# Substitutions in a minibinder against a bacterial putative attachment protein

The target is a putative attachment protein from bacteria, or possibly one domain of it: MADFRLVHDAWVVVADGEKALFLRNEGDATYPNLQVVRTMHEENPPTREQGTDRPGRNVDGTTPHRSAMEDADWHRIEKERFASDIADRLYKMAHRGTFERLVLVAPPLVLGELRKEIHKEVEERVIGEIAKTLTNHPVDQIEKALLQNA

The starting binder: QSPASAAKIRLLLQLLQSLAEVEAEEAASQSGEGGKRYTEHEREFIARRKAKIIELIRRLLAILARAAAQ

Co-folded model of the target and the binder:
Amino acid sequence: MADFRLVHDAWVVVADGEKALFLRNEGDATYPNLQVVRTMHEENPPTREQGTDRPGRNVDGTTPHRSAMEDADWHRIEKERFASDIADRLYKMAHRGTFERLVLVAPPLVLGELRKEIHKEVEERVIGEIAKTLTNHPVDQIEKALLQNA
Amino acid sequence: QSPASAAKIRLLLQLLQSLAEVEAEEAASQSGEGGKRYTEHEREFIARRKAKIIELIRRLLAILARAAAQ
Repeated sequence: MADFRLVHDAWVVVADGEKALFLRNEGDATYPNLQVVRTMHEENPPTREQGTDRPGRNVDGTTPHRSAMEDADWHRIEKERFASDIADRLYKMAHRGTFERLVLVAPPLVLGELRKEIHKEVEERVIGEIAKTLTNHPVDQIEKALLQNA
Repeated sequence: QSPASAAKIRLLLQLLQSLAEVEAEEAASQSGEGGKRYTEHEREFIARRKAKIIELIRRLLAILARAAAQ
């Protein structure tokens, strides 16, 4: 991945499978000042809501419980929908000239899904990617990560 | 039925709402009504998003159908 400079008015999307932050740099590449402009959330994140593991019966240890397999399948659908929604937002922003430079920050699997879904107009504006989960970090930690991972 | 079944139904409803919205946008892009100008890029984007939403609906319906067959 090429080094990037987070210049004034560059945008950053920080995402995981459940939340996305859209930030604009109101500072410069030396002294970033990221402002959250928009937040997107999964409206119903079912597996983490109560912190309860589903009681599984794994009789011989080789066959997953059918409820766990069904949960994984539809959670993938849910994550793909979320990635598609992010890509849709990014396309509309790029098409209207909202940003010329974009950095993507997400875990590797989410980055892969975003790359499949983003339009070429958005892809052309991506100046960097960081394969990290930073959605639950304070903005100053996100800024630090961006300065260190160029 | 479980709380996970309710979550799948909510997801299906969200996908159906998204489909209705993209179909309305597609119709507007073909008619030129509403004063909005649509480029070839915009129509392509609408079509790709519609196809993705339909794919996700199809996959979710398959999951629900398997659950009902038990």

All structures and effects on binding here are computed predictions, not measurements.

1. Is Gln14Asn + Arg49Tyr + Arg59Gln worth making in the starting binder, our first baseline? Probably not; binding is predicted to fall sharply. In the baseline, Arg49 forms salt bridges with the target's Asp85 and Asp88, Arg59 pairs with its Glu80, and Gln14 hydrogen-bonds to its Glu43. The variant cannot be placed reliably, but losing two positive charges opposite an acidic helix is a plausible cause.

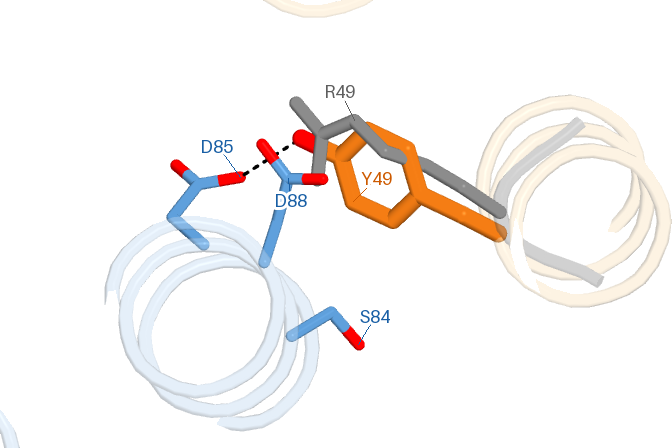
Arg49Tyr near target Ser84, Asp85 and Asp88, with the old side chain gray, the new one orange and target residues blue. Throughout, dashed lines are the polar contacts of just the one model drawn; the text goes by what most predictions agree on, which may be fewer bonds.

2. What is the expected effect of Leu15Ala + Glu25Val + Thr39Met? It is expected to diminish binding greatly. Leu15, in the binder's first helix, rests against target Arg81, while Glu25 and Thr39 make little or no contact. No convincing complex emerges; alanine may be too short to replace the leucine, though its effect is not isolated.

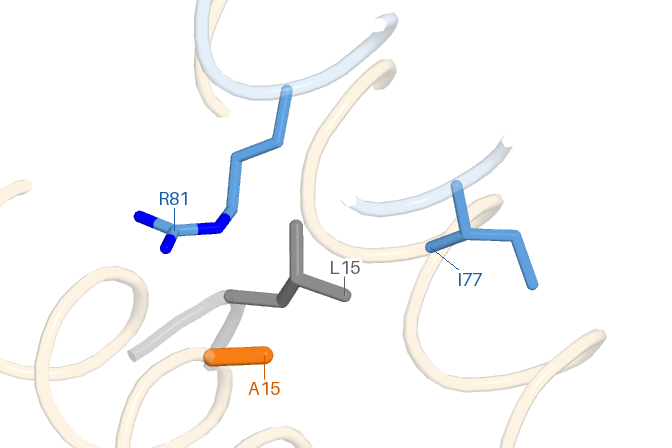
Leu15Ala near target Ile77 and Arg81.

3. How does Gln14Glu + Leu60Pro + Ala67Asp rate? Very harmful, by the prediction, with the binding position left uncertain. Gln14 hydrogen-bonds to target Glu43 and Ala67 grazes target Glu70, so both new acids could meet repulsion. Proline, which lacks a backbone amide hydrogen, may also disrupt the binder's third helix.

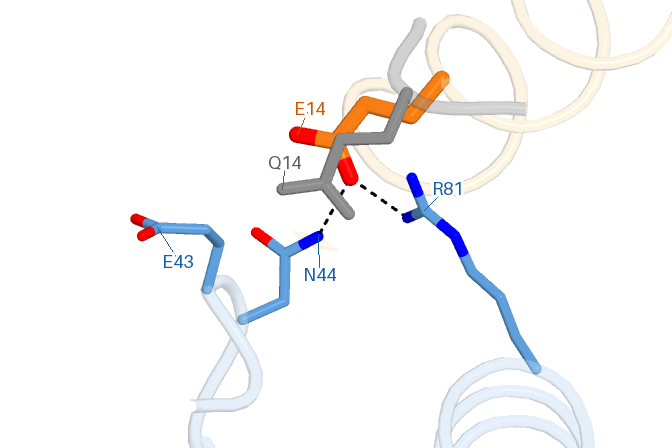
Gln14Glu near target Glu43, Asn44 and Arg81.

4. Does the binder attach better after Leu15His? No, it is predicted to attach far less well. Replacing the leucine that lies against target Arg81 is enough to leave no dependable pose. The long hydrocarbon stem of that arginine probably suits a nonpolar neighbor better than a polar ring.

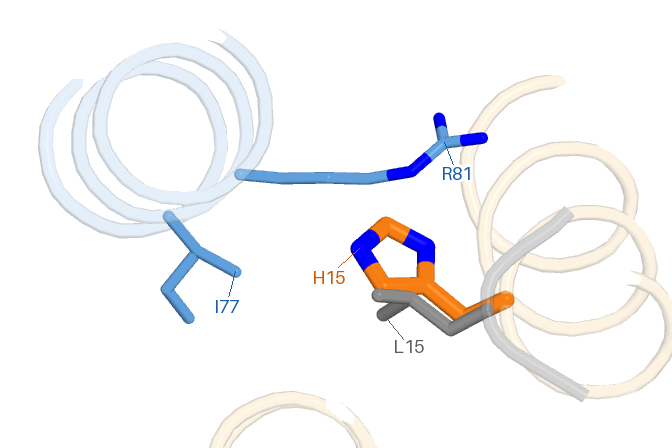
Leu15His near target Ile77 and Arg81.

5. Would Lys8Tyr + Arg48Lys + Ile63Glu be worthwhile? Probably not; a drop in binding is predicted. Tyr8 keeps the contact with target Trp74, and position 48 loses only glancing contacts. Glu63 is the likeliest culprit, since it gives up the isoleucine's packing against Trp74 and brings a negative charge beside target Asp73.

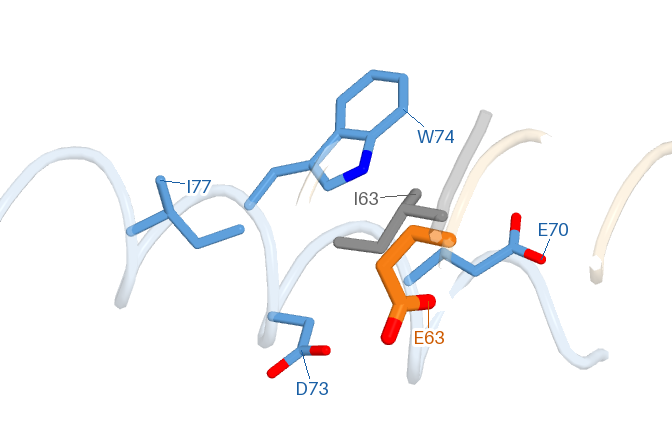
Ile63Glu near target Glu70, Asp73, Trp74 and Ile77.

6. What should we expect from Ala28Glu + Thr39Ser + His41Asp? It is expected to enhance binding, and all three substitutions enter the baseline. His41 only brushes target His119, whereas Asp41 forms a salt bridge with target Lys120, and the binder's Glu42 gains a hydrogen bond to target Tyr91. Positions 28 and 39 make no lasting contact, so the new charge pair is a plausible, though unisolated, explanation.

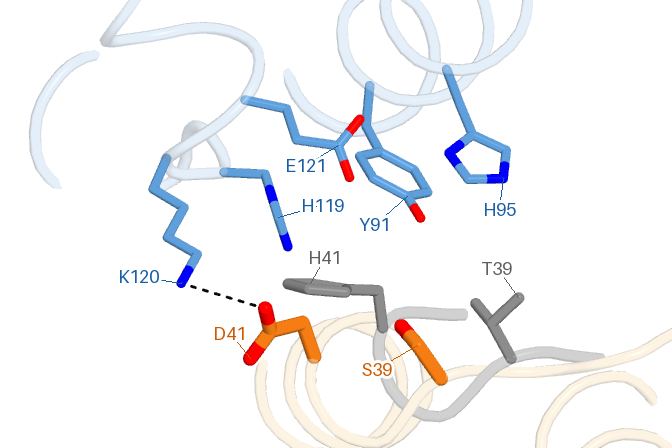
His41Asp + Thr39Ser near target Tyr91, His119 and Lys120.

7. How should Pro3Val + Glu25Gln + Ile63Met be judged? Most likely harmful, as modelled binding weakens. Gln25 removes a like charge near target Asp88 but also the salt bridge to target Lys92, and the binder's Arg66 loses its bridge to target Asp73. Those losses may be the cause, since Met63 touches the same residues as the isoleucine and Val3 stays off the interface.

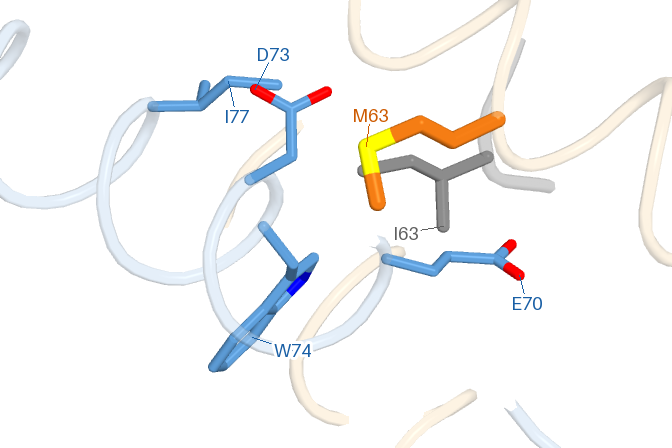
Ile63Met near target Glu70, Asp73 and Trp74.

8. Does Glu42Asp help the binder hold on? Yes, it is predicted to attach better, and Asp42 joins the baseline. The shorter acid stays against target Tyr91 but trades hydrogen bonds with the target's Tyr91 and His95 for one with its His119. Binder Glu25 now hydrogen-bonds to Tyr91, and binder Phe45 gains packing against target Ala87 and Ile118, suggesting a snugger fit at this end of the third helix.

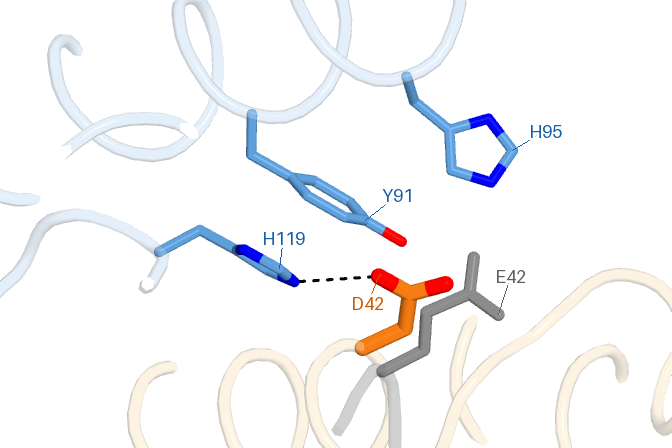
The binder's Glu42Asp near target Tyr91, His95 and His119.

9. Is there anything to gain from Glu25Gln + Lys52Asn + Arg59His? Probably not; a large loss of binding is predicted. Lys52 and Arg59 both pair with target Glu80, and Arg59 also with target Asp73. Their shorter, largely neutral replacements lose these salt bridges, although His59 still touches target Ile77. Poorer charge matching is the likely reason, perhaps compounded by position 25 losing its hydrogen bond to target Tyr91.

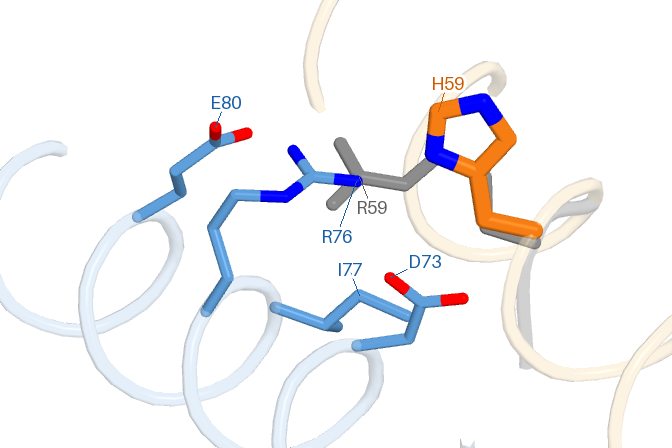
Arg59His near target Asp73, Ile77 and Glu80.

10. What is Leu11Tyr + Gln14Ser + Arg37Asp likely to do? It is expected to have little effect, so the baseline stands. Tyr11 gives up the leucine's contact with target Ile77 but reaches the target's Arg81 and hydrogen-bonds to its Glu42. Ser14 bonds to Arg81 in place of target Glu43 and Asn44, while Asp37 remains peripheral. Gains and losses appear to cancel.

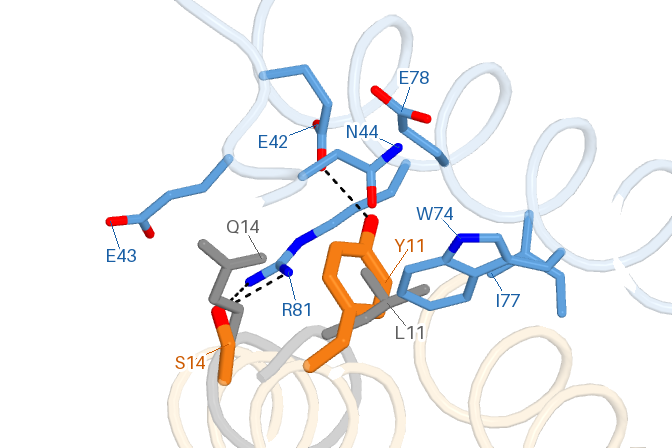
Leu11Tyr + Gln14Ser near target Glu42, Trp74, Glu78 and Arg81.

11. How does Gln14Ser rate alone? Neutral, by the prediction, and it is not kept. Serine retains a hydrogen bond to target Glu43 and exchanges the one to the target's Asn44 for one to its Arg81, which binder Ser18 now also bonds. This polar patch seems to accept more than one arrangement.

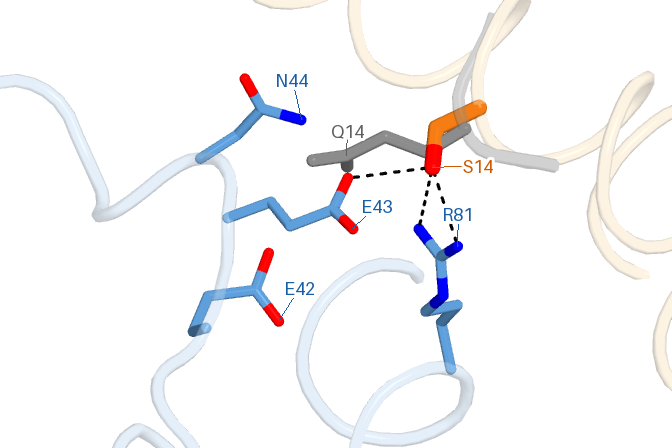
Gln14Ser near target Glu43, Asn44 and Arg81.

12. Is attachment stronger with Arg10Lys + Tyr38Ile + Arg49Val? No, it is predicted to be much weaker, with no trustworthy placement. Valine cannot reproduce Arg49's hydrogen bonds to target Ser84 or its salt bridges to target Asp85 and Asp88. That probably matters more than altering Arg10, which bonds to target Asn44, or the peripheral Tyr38.

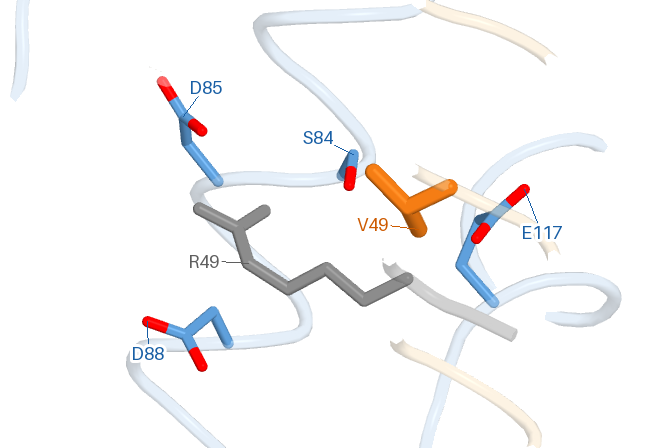
Arg49Val, laid onto the baseline's pose, near target Ser84, Asp85 and Asp88.

13. Is Ala4Ile + Leu11Thr + Arg49Asn worth a try? Probably not; predicted binding falls steeply and the pose becomes uncertain. Asparagine lacks Arg49's charge and reach, and threonine offers less nonpolar surface where Leu11 meets target Trp74, Ile77 and Glu78. Either could be responsible, while Ala4 only skims target Thr47.

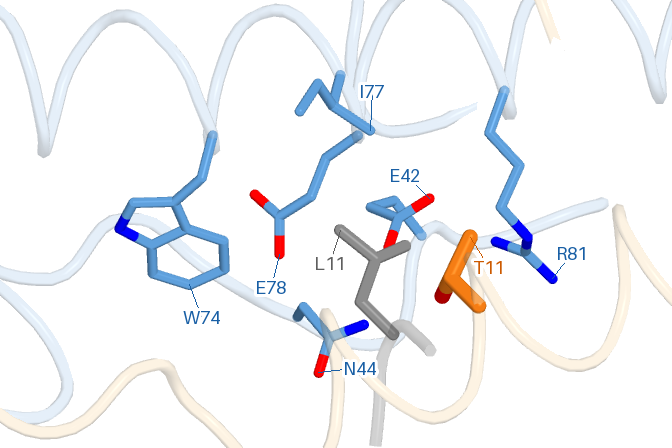
Leu11Thr, laid onto the baseline's pose, near target Trp74, Ile77 and Glu78.

14. What effect should Ala7Ile have? Essentially none is expected, and the baseline stays. The larger side chain still meets target Trp74 and also reaches target Asn44. However, binder Leu11 loses its packing against Trp74, and binder Gln14 against target Arg81, which may offset the gain.

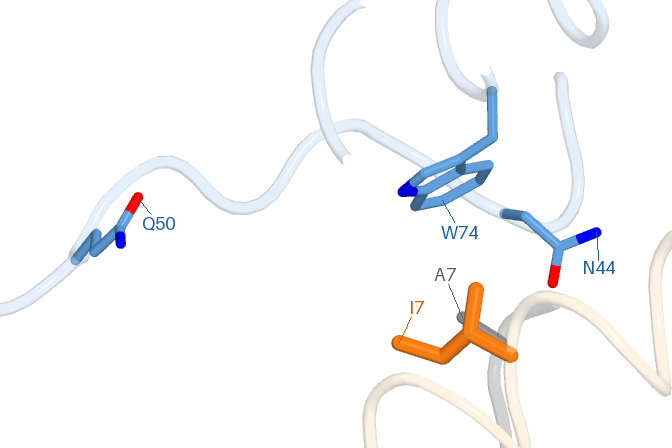
Ala7Ile near target Asn44, Gln50 and Trp74.

15. What is the verdict on Lys8Val + Arg49Asn + Arg59Tyr? Very harmful to binding, according to the prediction. Lys8 lies against target Trp74, and the two arginines between them pair with target Asp73, Glu80, Asp85 and Asp88. The new contacts cannot be read with confidence, but removing those positive charges is again the natural suspect.

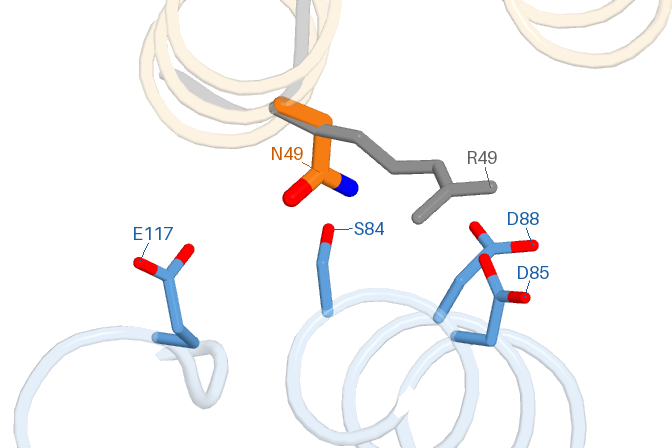
Arg49Asn, laid onto the baseline's pose, near target Ser84, Asp85 and Asp88.

16. Does the binder grip better after Leu11Tyr + Leu13Ala + Gln14Ser? No, it is predicted to attach about as before, and nothing is carried forward. Tyr11 hydrogen-bonds to the target's Glu42 and Arg81, Ser14 bonds to its Glu43 and Arg81, and position 13 stays clear. Binder Ala7 and Ile63 lose contact with target Trp74 while binder Leu60 gains it, suggesting another even trade.

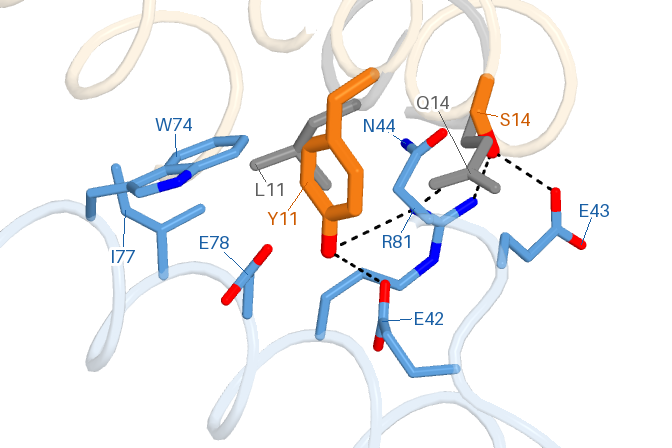
Leu11Tyr + Gln14Ser near target Glu42, Glu43, Trp74 and Arg81.

17. Would Ala6Arg pay off? Not for binding; no real change is expected, and Ala6 stays. Neither side chain makes steady contact with the target, so the added charge seems to find no partner. Elsewhere, binder Arg48 gains a hydrogen bond to the backbone of target Glu117, without evident benefit.

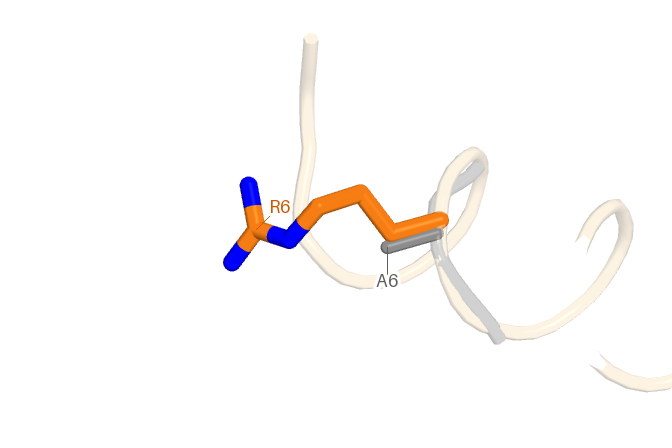
Ala6Arg, with no target residue close enough to draw.

18. How is Ala7Thr + Asp42Lys + Leu56Phe expected to affect binding? It is expected to diminish it greatly. Lys42 lies against target Tyr91 and His95 but reverses the charge and loses the hydrogen bond to target His119. Thr7 and Phe56 keep their predecessors' partners, yet binder Leu11 loses its packing against target Trp74 and Ile77. The charge reversal, the added bulk or both could be to blame.

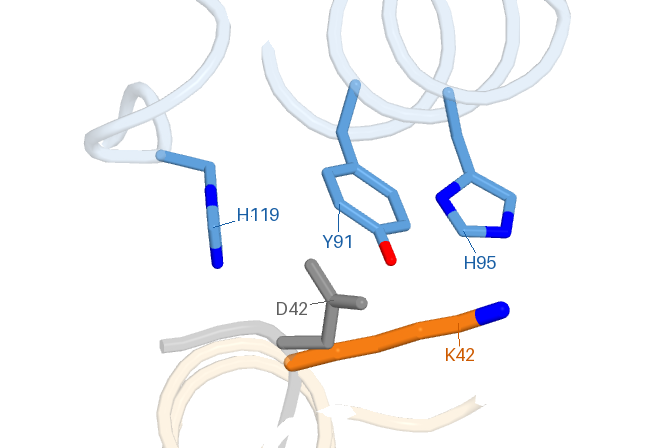
Asp42Lys near target Tyr91, His95 and His119.

The best design carries Ala28Glu + Thr39Ser + His41Asp + Glu42Asp, from trials 6 and 8. Its interface is modelled with confidence, and it is predicted to bind far better than the start.

Its sequence: QSPASAAKIRLLLQLLQSLAEVEAEEAESQSGEGGKRYSEDDREFIARRKAKIIELIRRLLAILARAAAQ

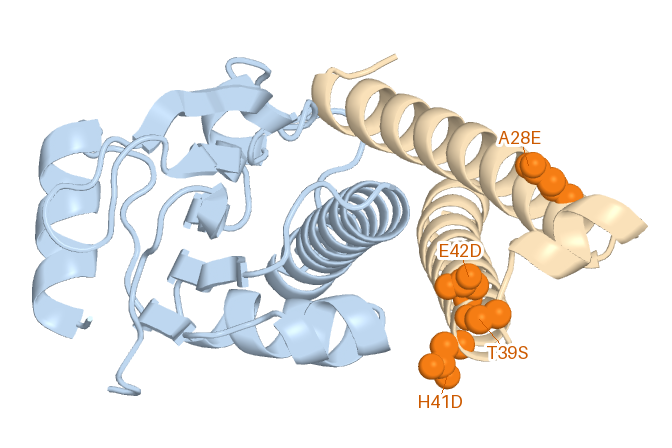
The final complex, with the target pale blue, the binder pale orange and side chains that differ from the start as orange spheres.

The predictions favor a binder that meets the target's acidic helix with long, positive side chains: Arg49 for target Asp85 and Asp88, Lys52 for target Glu80, and Arg59 for target Asp73 and Glu80. Every trial replacing any of them fares far worse, though always with other substitutions present. At the start of the binder's third helix, the preference turns to short acids, with Asp41 beside target Lys120 and Asp42 bonded to target His119. Only the benefit of Asp42 is shown on its own.

The favored design also keeps nonpolar packing: Leu11 and Ile63 around target Trp74, Leu15 and Leu56 against target Arg81, and Phe45 against target Tyr91 and Ile118. Binder Ile7, Ser14, and Tyr11 together with Ser14 are tolerated without a predicted gain. The predictions argue directly against histidine at binder position 15 and, less certainly, against an acid at 63, lysine at 42 and proline within the third helix.